Side-chain swaps in an antibody Fv against a bacterial UPF0033 protein

The target is a bacterial UPF0033 domain-containing protein: MSEKIDARGLSCPQPVVLVKKAIDKLGKGEIEVWVDTVTSKENVSRLARKAGFQISVEEKEREFLLKLSRG

The starting Fv, numbered sequentially along each chain, is: VH: QVQLQQSGAELAKPGASVNLSCKASGYDMDYNQLHWVKQRPGQGLEWIGYIIPDFDFTSYNQQFKDKATLTADKSSSTAYMQLSRLTYEDSSVYYCARKSYTGSEPGDYLQVWGTGTTVTVSS VL: DVLMTQIPLSLPVSLGDQASISCRSSQNLSEDSGHMYVEWYLQKPGQSPKLLIYKHSNKASGVPDRFSGSGSGTDFTLKISRVEAEDLGVYYCFQRGSDSITFGSGTKLEIK

The predicted pose of the binder on its target:
């Protein structure tokens, strides 16, 4: 299953909290997360790696799309 | 109506470590964050980092990542900061601070502050 | 990292004066991006900081009406319409929600 999260415009640490909630619900599947700061991209990536997700990051200008998957 | 109680003053020698604690009492929101702030005598505030005790997530100011270690014990509602390899520049008041419970949606602001813990590094 | 530069560093006043304190960020904290999480704190001597303003212009609970915040982009201002003795101390701006979390350098409001 896939989940989509738009965390642009949110202050620290809200992007991490949203992704953590999604990870806890999901089990297996994909999460797509939009963030718009380097700090959020780094923190969400760190959270996802610790939870065993594979991560790809697509950057467009100052925004980031993180695709998190755990099979 | 969270209240933060900080541990007492610390005297330490250069090179040592100290552990500071910050105990929350009263109602607290899920996934709340606890921030730590440094203030050297007669100087401004410096943000150290935060911890989200619910899942032990930390984020640090890069200047402090090799100095401070944040942990928490959710069962006792207590957060900890260890300062390592102390130098005279670590002599400061250290505050913990947390979001207020002011309504339905939590604000992203630090309304609840502890009274601070003074650390003195001296030979 | 986002730097928050406060001007002035010291602001001598007489009681009853209007006071204006500026804070400039090194990055644009545009309202459209939602990263205008700028806060103002007052620290009185011997006390912990107290929140005055959050989200650049909202007064925290219990803060007198003489305090107001404004700003956008890179420039943020705290105003006190009529300074009282209890207002003396050091004012800090603070930002979070951009690439870093930082305090401004502080502005000391003191009697002339």
């Amino acid at each position: 299953m896939s989940e989509k999260i738009d965390a642009r415009g949110l202050s620290c640490p809200q992007p991490v909290v949203l992704v953590k909630k999604a990870i806890d619900k999901l089990g297996k599947g994909e999460i797509e997360v939009w963030v718009d700061t380097v700090t959020s991209k780094e923190n969400v990536s760190r959270l996802a790696r610790k939870a065993g997700f594979q991560i790809s990051v697509e950057e467009k200008e100052r925004e980031f799309l993180l695709k998190l998957s755990r099979g | 109506q969270v209240q933060l109680q900080q541990s007492g003053a610390e005297l330490a020698k250069p090179g040592a470590s100290v552990n500071l604690s910050c105990k929350a009492s009263g109602y607290d929101m899920d996934y709340n964050q606890l921030h730590w702030v440094k203030q050297r005598p007669g100087q401004g505030l410096e943000w150290i980092g935060y911890i989200i005790p619910d899942f032990d997530f930390t984020s640090y100011n890069q200047q402090f990542k090799d100095k401070a270690t944040l942990t928490a014990d959710k069962s006792s509602s207590t957060a900890y900061m260890q300062l390592s390899r102390l130098t005279y520049e670590d002599s400061s008041v250290y505050y913990c601070a947390r979001k207020s419970y002011t309504g339905s949606e939590p604000g992203d602001y630090l309304q609840v502050w502890g009274t601070g813990t003074t650390v003195t590094v001296s030979s | 990292d986002v730097l928050m530069t406060q001007i002035p560093l010291s602001l001598p006043v007489s009681l009853g004066d209007q006071a204006s304190i500026s804070c400039r960020s090194s990055q644009n904290l545009s309202e459209d991006s939602g990263h205008m999480y700028v806060e103002w704190y007052l620290q009185k001597p011997g006390q912990s900081p107290k929140l005055l303003i959050y989200k650049h212009s909202n007064k925290a609970s219990g803060v007198p009406d003489r305090f107001s915040g404004s700003g956008s982009g890179t420039d943020f201002t705290l105003k006190i319409s009529r300074v009282e003795a209890e207002d003396l101390g050091v004012y800090y701006c603070f930002q979070r929600g951009s690439d870093s979390i930082t305090f401004g350098s502080g502005t000391k409001l003191e009697i002339k």

Every structure and outcome here is a computed prediction, with nothing measured in a laboratory.

Round 1 makes heavy p.Tyr50Phe, p.Phe57His and p.Asp108Tyr. Heavy Tyr50 rests on target Pro13, heavy Phe57 covers target Val16, Asn43, Arg46 and Leu47, and heavy Asp108 hydrogen-bonds to target Ser11. Is predicted binding diminished? Yes, diminished, so the starting design remains the running best. No reliable pose emerges. Histidine may be too polar for that partly greasy patch, though any of the swaps could be responsible.

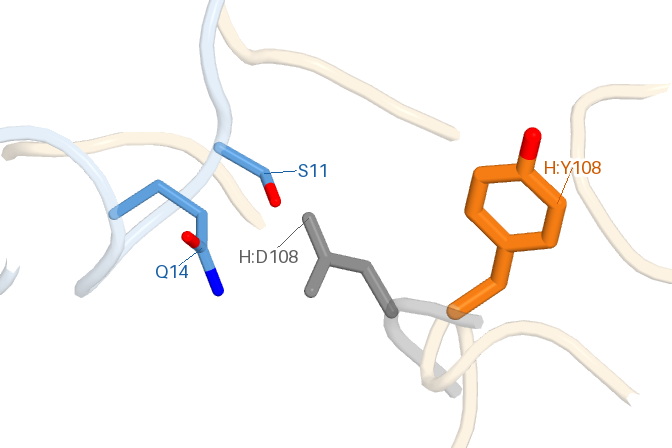
Heavy p.Asp108Tyr is overlaid on the earlier pose, old side chain gray and new orange, with target Ser11 and Gln14 blue. Here and below, any dashes link polar atoms that lie close in one sampled model; the text counts only contacts that most of the models share.

Round 2 combines heavy p.Tyr31Phe with light p.Ser33Asp and p.His35Asn. Heavy Tyr31 lies against target Val17 and Lys21. Light Ser33 grazes target Gly9 and Asp36, while light His35 contacts both and hydrogen-bonds to the aspartate. Is modelled binding unchanged? No, it falls sharply, and the placement becomes uncertain. A new carboxylate near target Asp36 may be repelled.

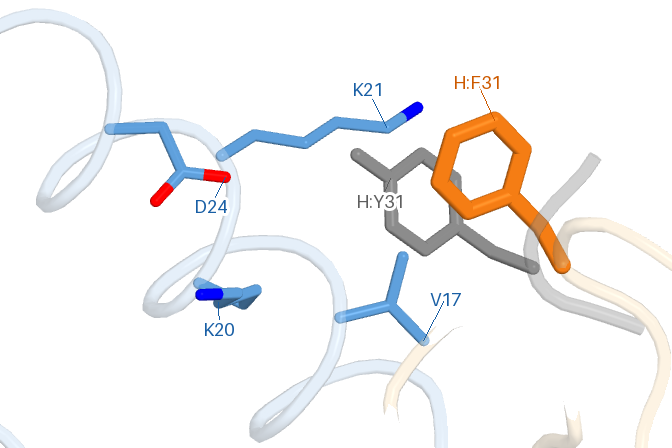
Heavy p.Tyr31Phe is overlaid beside target Val17, Lys20, Lys21 and Asp24.

Round 3 brings heavy p.Phe57Thr, replacing the ring over target Val16 and Leu47, with light p.Ser33Lys and p.Ser98Asn. Light Ser33 skims target Gly9 and Asp36, and light Ser98 skims target Thr37 and Thr39. Is the variant predicted to bind more tightly or more loosely than the running best? Far more loosely, with no dependable pose. Threonine is probably too small to cover the helical surface under the ring.

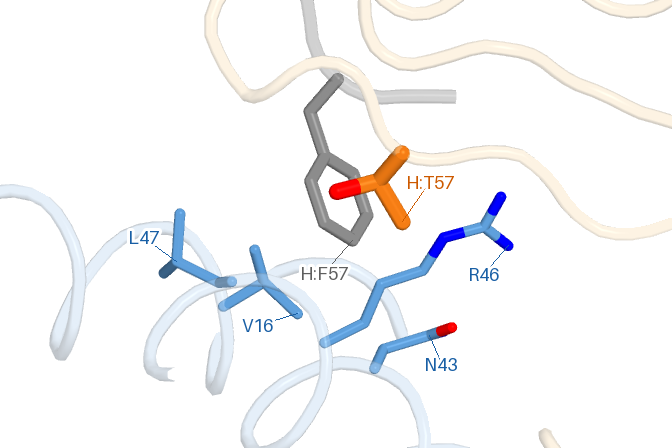
Heavy p.Phe57Thr appears with target Val16, Asn43, Arg46 and Leu47.

Round 4 tries heavy p.Tyr31Trp and p.Tyr50Asp with light p.Gly97Leu. Heavy Tyr31 meets target Val17 and Lys21, heavy Tyr50 meets target Pro13, and light Gly97 has no lasting contact. Is the expected effect affinity-enhancing, affinity-reducing or neutral? Strongly reducing, and the new contacts are uncertain. Putting a charge where an aromatic ring meets proline is one plausible cost.

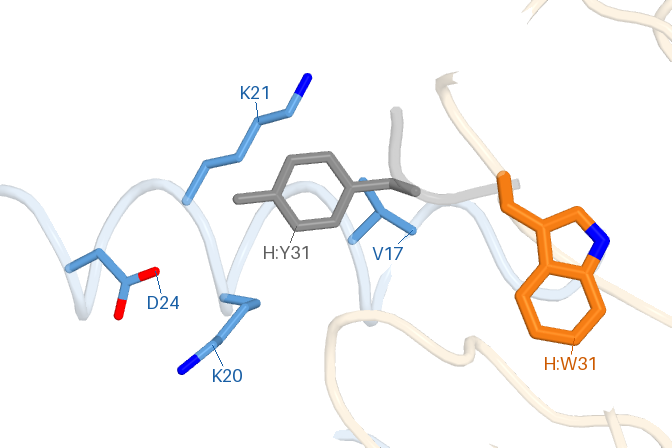
Heavy p.Tyr31Trp is overlaid near target Val17, Lys20, Lys21 and Asp24.

Round 5 joins heavy p.Tyr31Arg, beside target Val17 and Lys21, to light p.Tyr37Phe and p.Ile101Asn. Light Tyr37 hydrogen-bonds to the target Gly9 backbone and leans on target Ser11, while light Ile101 brushes target Cys12. Does the modelled binder become less sticky? Yes, much less, and it finds no convincing pose. Phenylalanine lacks the bonding hydroxyl, and arginine may repel the target's lysines.

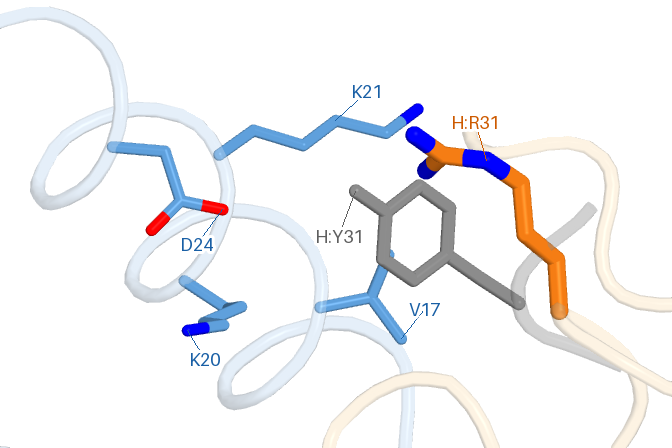
Heavy p.Tyr31Arg is overlaid beside target Val17, Lys20, Lys21 and Asp24.

Round 6 repeats heavy p.Tyr31Arg, by target Val17 and Lys21, with light p.Ser98Leu and p.Asp99Gly. Light Ser98 grazes target Thr37 and Thr39, while light Asp99 hydrogen-bonds with target Val38 and Thr39 and forms a salt bridge with target Arg62. Is computed binding diminished? Yes, greatly, leaving the pose unresolved. Glycine cannot keep that bridge and may also slacken CDR-L3.

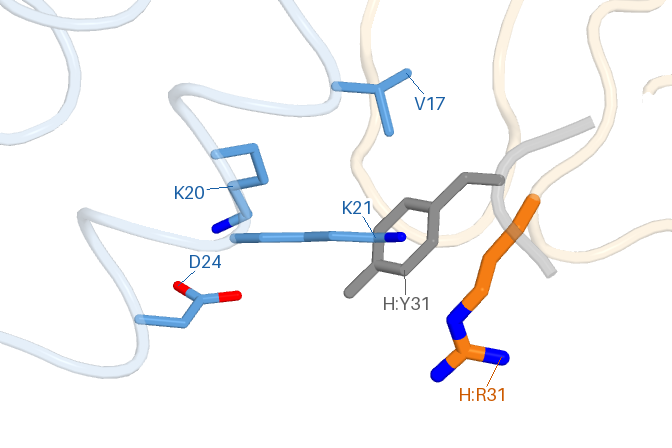
Target Val17, Lys20, Lys21 and Asp24 accompany an overlay of heavy p.Tyr31Arg.

Round 7 makes heavy p.Gln33Met and p.Phe55Tyr with light p.Gly34Ala. Heavy Gln33 touches target Pro13, heavy Phe55 sits against target Val16, Lys20 and Leu47, and light Gly34 skims target Gly9. Is predicted binding unchanged? No, it goes down. In a shifted pose, heavy Met33 touches target Cys12 and Pro13, heavy Tyr55 meets target Val17 and Lys20, and light Ala34 grazes target Thr37. CDR-H3 gains hydrogen bonds, but heavy Tyr50 leaves target Pro13 and light Tyr37 leaves target Ser11. The lost packing may outweigh the gains.

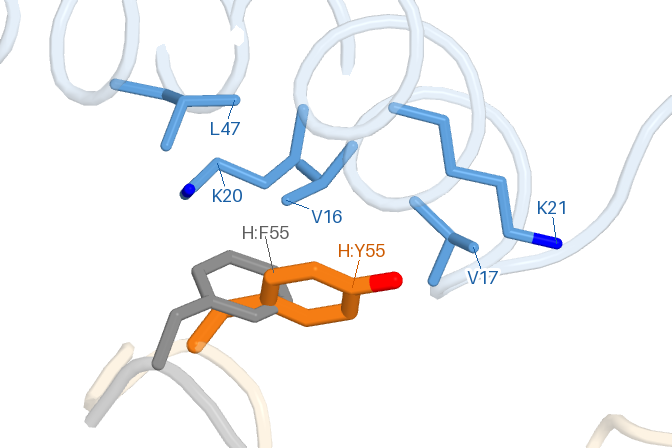
Heavy p.Phe55Tyr appears with target Val16, Val17, Lys20, Lys21 and Leu47.

Round 8 combines heavy p.Tyr31Ile, at target Val17 and Lys21, with light p.Gly34Tyr and p.Tyr37Ser. Light Gly34 brushes target Gly9, and light Tyr37 engages target Gly9 and Ser11. Is modelled binding tighter or looser than in the running best? Much looser, without a trustworthy pose. Serine is probably too short to reach the backbone that tyrosine bonds to.

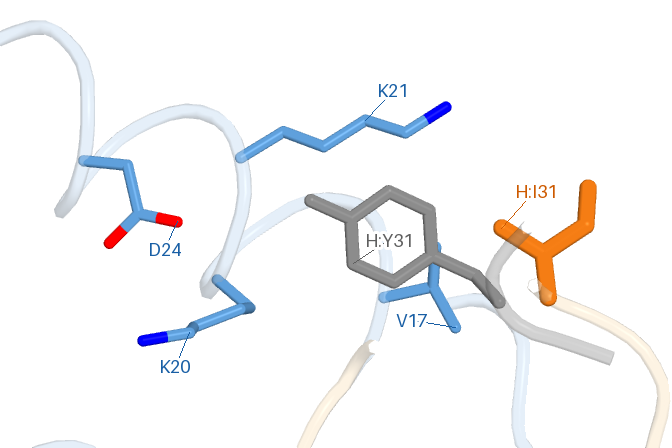
Heavy p.Tyr31Ile is overlaid near target Val17, Lys20, Lys21 and Asp24.

Round 9 pairs light p.Gly34Tyr and p.Asp99Ser. The glycine skims target Gly9, and the aspartate holds target Val38, Thr39 and Arg62. Is the pair predicted to be affinity-enhancing, affinity-reducing or neutral? Affinity-reducing, with the docking left in doubt. Losing the salt bridge could explain this, as could crowding CDR-L1 with a ring.

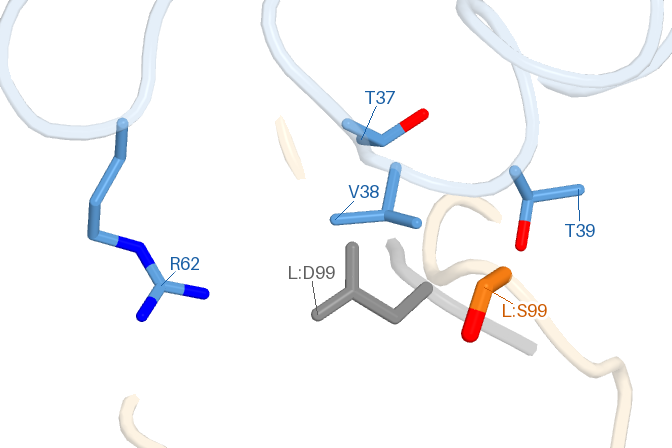
Light p.Asp99Ser is overlaid beside target Thr37, Val38, Thr39 and Arg62.

Round 10 tries heavy p.Asp108Ser and light p.Gly97Pro. The aspartate hydrogen-bonds to target Ser11, while the glycine has no regular partner. Is the binder expected to become less sticky? Yes, far less, and no clear pose forms. The shorter serine may miss the bond, or proline may distort CDR-L3.

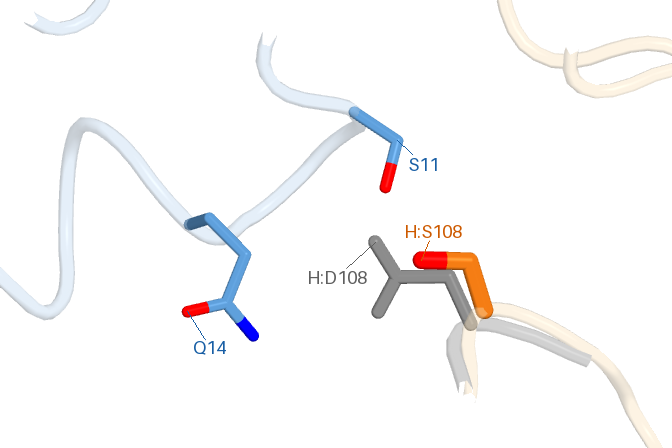
Heavy p.Asp108Ser is overlaid near target Ser11 and Gln14.

Round 11 brings heavy p.Thr58Val with light p.Tyr37Leu and p.Asp99Met. The threonine's backbone bonds to target Arg46, the tyrosine engages target Gly9 and Ser11, and the aspartate holds target Val38, Thr39 and Arg62. Is predicted binding diminished? Yes, diminished, and the contacts cannot be read reliably. The nonpolar light-chain replacements presumably forfeit the bonds made by the hydroxyl and carboxylate.

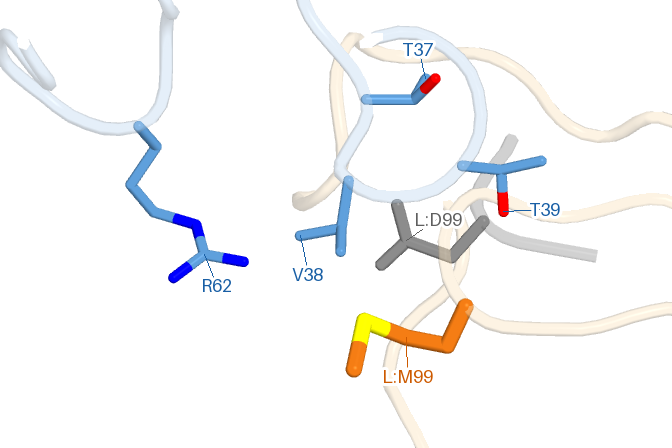
Light p.Asp99Met appears with target Thr37, Val38, Thr39 and Arg62.

Round 12 makes heavy p.Tyr31Phe and p.Phe55Asp. Heavy Tyr31 rests on target Val17 and Lys21, and heavy Phe55 on target Val16, Lys20 and Leu47. Is computed binding unchanged? No, it drops steeply, and the starting design is still the running best. The pose is uncertain, but aspartate likely suits the valine and leucine poorly, despite the nearby lysine.

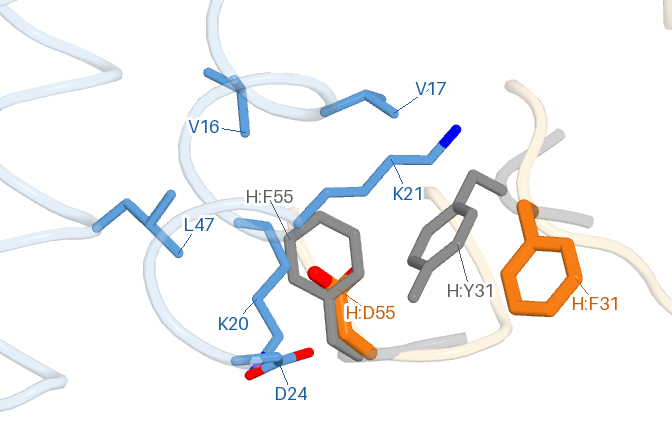
Heavy p.Tyr31Phe and p.Phe55Asp are overlaid beside target Val16, Val17, Lys20, Lys21 and Leu47.

Round 13 combines heavy p.Tyr101Ile with light p.Asp32Ser and p.Ser33Arg. Neither heavy Tyr101 nor light Asp32 has a lasting contact, and light Ser33 grazes target Gly9 and Asp36. Is predicted binding tighter or looser than in the running best? Tighter, and all three swaps carry forward. Heavy Ile101 meets target Val17, and its backbone bonds to target Gln14. Light Ser32 hydrogen-bonds to target Asp36. Light Arg33 forms a salt bridge with target Asp6, bonds to the target Arg8 backbone and lies along target Gly9. A less negative CDR-L1 plausibly suits these aspartates, although light Glu31 now sits near the like charge of target Asp36. No swap earns sole credit, and the lysine in round 3 suggests that positive charge here cannot offset every other change.

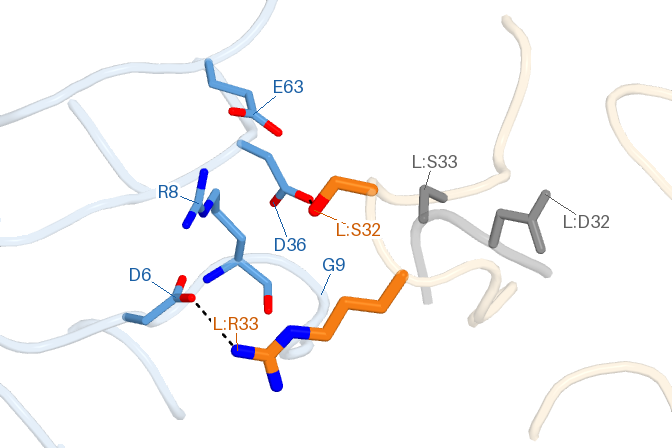
Light p.Ser33Arg and p.Asp32Ser appear with target Asp6, Arg8, Gly9 and Asp36.

Round 14 tries heavy p.Tyr50Ser with light p.Glu31Pro and p.Arg33Asp. Heavy Tyr50 now covers target Cys12 and Pro13, light Glu31 lies by target Gly9 and Asp36, and light Arg33 holds target Asp6, Arg8 and Gly9. Is the modelled effect affinity-enhancing, affinity-reducing or neutral? Strongly reducing, with no credible pose, so the swaps are dropped. Reversing the charge beside target Asp6 and removing the ring from target Pro13 are both likely costs.

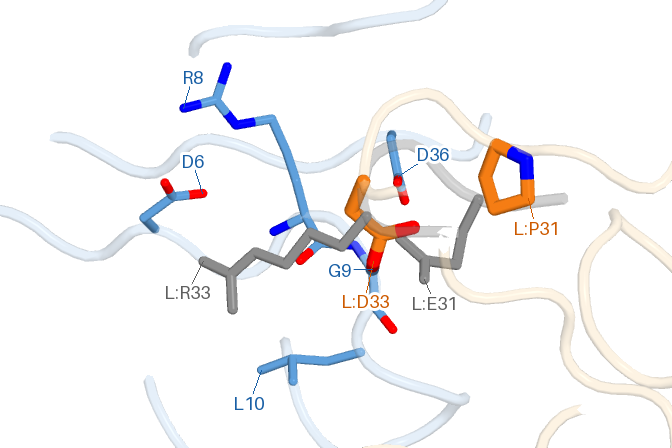
Light p.Arg33Asp and p.Glu31Pro appear with target Asp6, Arg8, Gly9, Leu10 and Asp36.

Round 15 pairs light p.Tyr37Trp and p.Gly97Leu. The tyrosine bonds to the target Gly9 backbone and rests on target Leu10 and Ser11, while the glycine just reaches target Thr37. Is the binder predicted to become less sticky? No, it becomes much stickier and is the new running best. Light Trp37 keeps the tyrosine's contacts, and light Leu97 settles against target Gly9 and Thr37. Heavy Lys99 gains a bond to the target Cys12 backbone and light Asp1 one to target Thr39, while light Ser32 and Asp99 lose bonds to target Asp36 and Thr39, respectively. The larger side chains probably fill space around the target's loops. The same leucine appears in the unfavorable round 4, so its companions evidently matter.

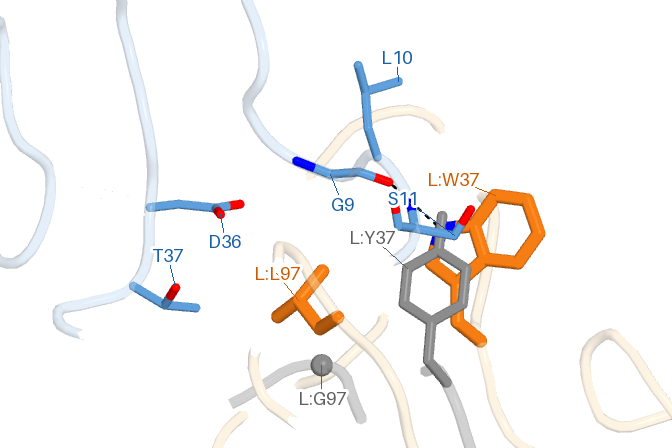
Light p.Tyr37Trp and p.Gly97Leu appear with target Gly9, Leu10, Ser11, Asp36 and Thr37.

Round 16 makes heavy p.Tyr31Phe and p.Pro106Arg. In the running best, neither position touches the target consistently. Is expected binding diminished? Yes, diminished, and neither swap is kept. The new residues also lack steady contacts, yet heavy Lys99 loses target Cys12 and heavy Ile101 loses target Pro13 and Gln14. Direct contacts do not explain this, though the proline may help shape CDR-H3.

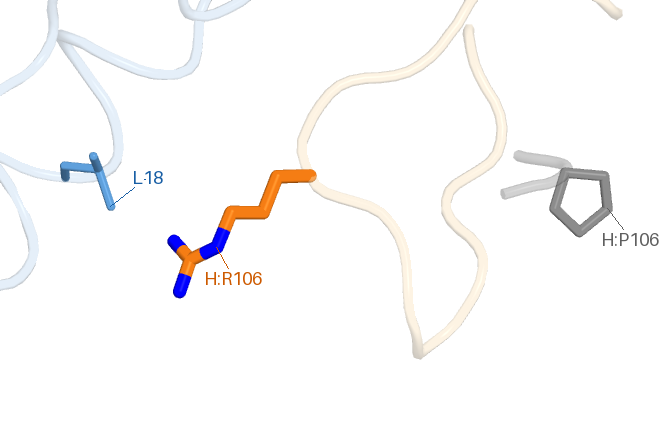
Heavy p.Pro106Arg appears with target Leu18, the old binder overlaid on the new pose.

Round 17 combines heavy p.Ser59Thr and p.Ile101Ala with light p.Leu97Ile. Heavy Ser59 hydrogen-bonds to target Asn43, heavy Ile101 engages target Pro13, Gln14 and Val17, and light Leu97 touches target Gly9 and Thr37. Is modelled binding unchanged? No, it goes far down, and the running best stands. The pose moves: heavy Thr59 bonds to target Arg46, heavy Ala101 only brushes target Gln14, and light Ile97 has no stable contact. Alanine may be too small and isoleucine awkwardly branched, even though heavy Tyr31 regains target Val17 and Lys21.

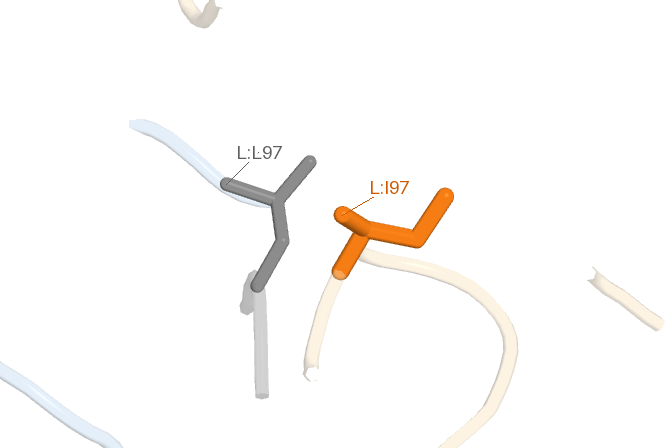
Light p.Leu97Ile is shown with the old binder overlaid on the new pose and no target residue near enough to draw.

Round 18 brings heavy p.Ser59Gln and light p.Ser32Gln. The heavy serine bonds to target Asn43, and the light serine skims target Arg8 and Gly9. Is predicted binding tighter or looser than in the running best? Looser, so both swaps are discarded. Heavy Gln59 keeps the bond and light Gln32 meets target Asp36, but light Arg33 nears the like-charged target Arg8. Heavy Phe55, Lys99 and Ile101 lose target Val17, Cys12 and Pro13, respectively. The longer side chains may nudge the interface out of register.

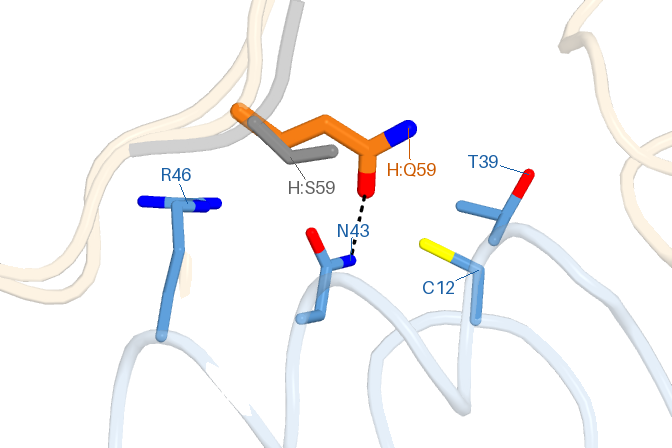
Heavy p.Ser59Gln appears with target Cys12, Thr39, Asn43 and Arg46.

The overall best comes from round 15 and is predicted to bind far better than the start. It carries heavy p.Tyr101Ile and light p.Asp32Ser, p.Ser33Arg, p.Tyr37Trp and p.Gly97Leu: VH: QVQLQQSGAELAKPGASVNLSCKASGYDMDYNQLHWVKQRPGQGLEWIGYIIPDFDFTSYNQQFKDKATLTADKSSSTAYMQLSRLTYEDSSVYYCARKSITGSEPGDYLQVWGTGTTVTVSS VL: DVLMTQIPLSLPVSLGDQASISCRSSQNLSESRGHMWVEWYLQKPGQSPKLLIYKHSNKASGVPDRFSGSGSGTDFTLKISRVEAEDLGVYYCFQRLSDSITFGSGTKLEIK

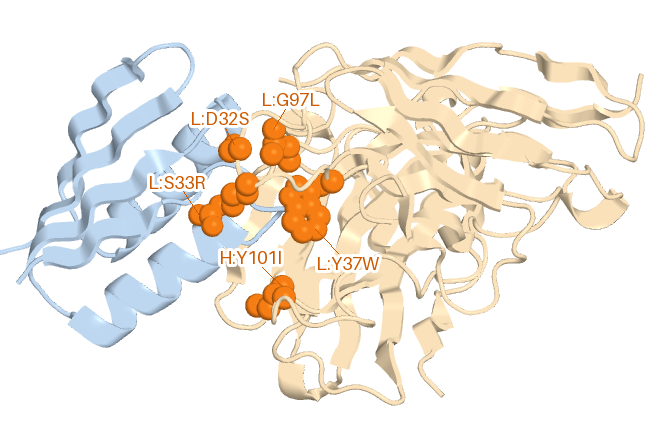
The final complex shows the target in pale blue and the binder in pale orange, with side chains changed from the start as orange spheres.

Because the swaps always come in groups, preferences at single positions are inferences. On the heavy chain, the predictions favor aromatic Tyr50 over target Cys12 and Pro13, and nonpolar Phe55 and Phe57 on the helical patch around target Val16, Val17 and Leu47. They also favor aliphatic heavy Ile101 against target Pro13 and Val17, and small, polar heavy Ser59 beside target Asn43.

On the light chain, they favor small Ser32 and long, positive Arg33 near the target stretch from Asp6 to Leu10. A ring that can donate a hydrogen bond, light Trp37, suits the target Gly9 backbone, with light Leu97 filling in by target Thr37. Polar light Arg96, Ser98 and Asp99 supply bonds to target Leu10, Ser11, Cys12, Asp36 and Asn43.

The predictions disfavor designs that trade the contacting rings for small or charged residues, put an acid at light position 33, replace light Asp99, shrink heavy Ile101 or lengthen heavy Ser59 and light Ser32. Designs altering heavy Tyr31, Pro106 or Asp108 also fare worse, so a residue outside the final interface is not necessarily free to change.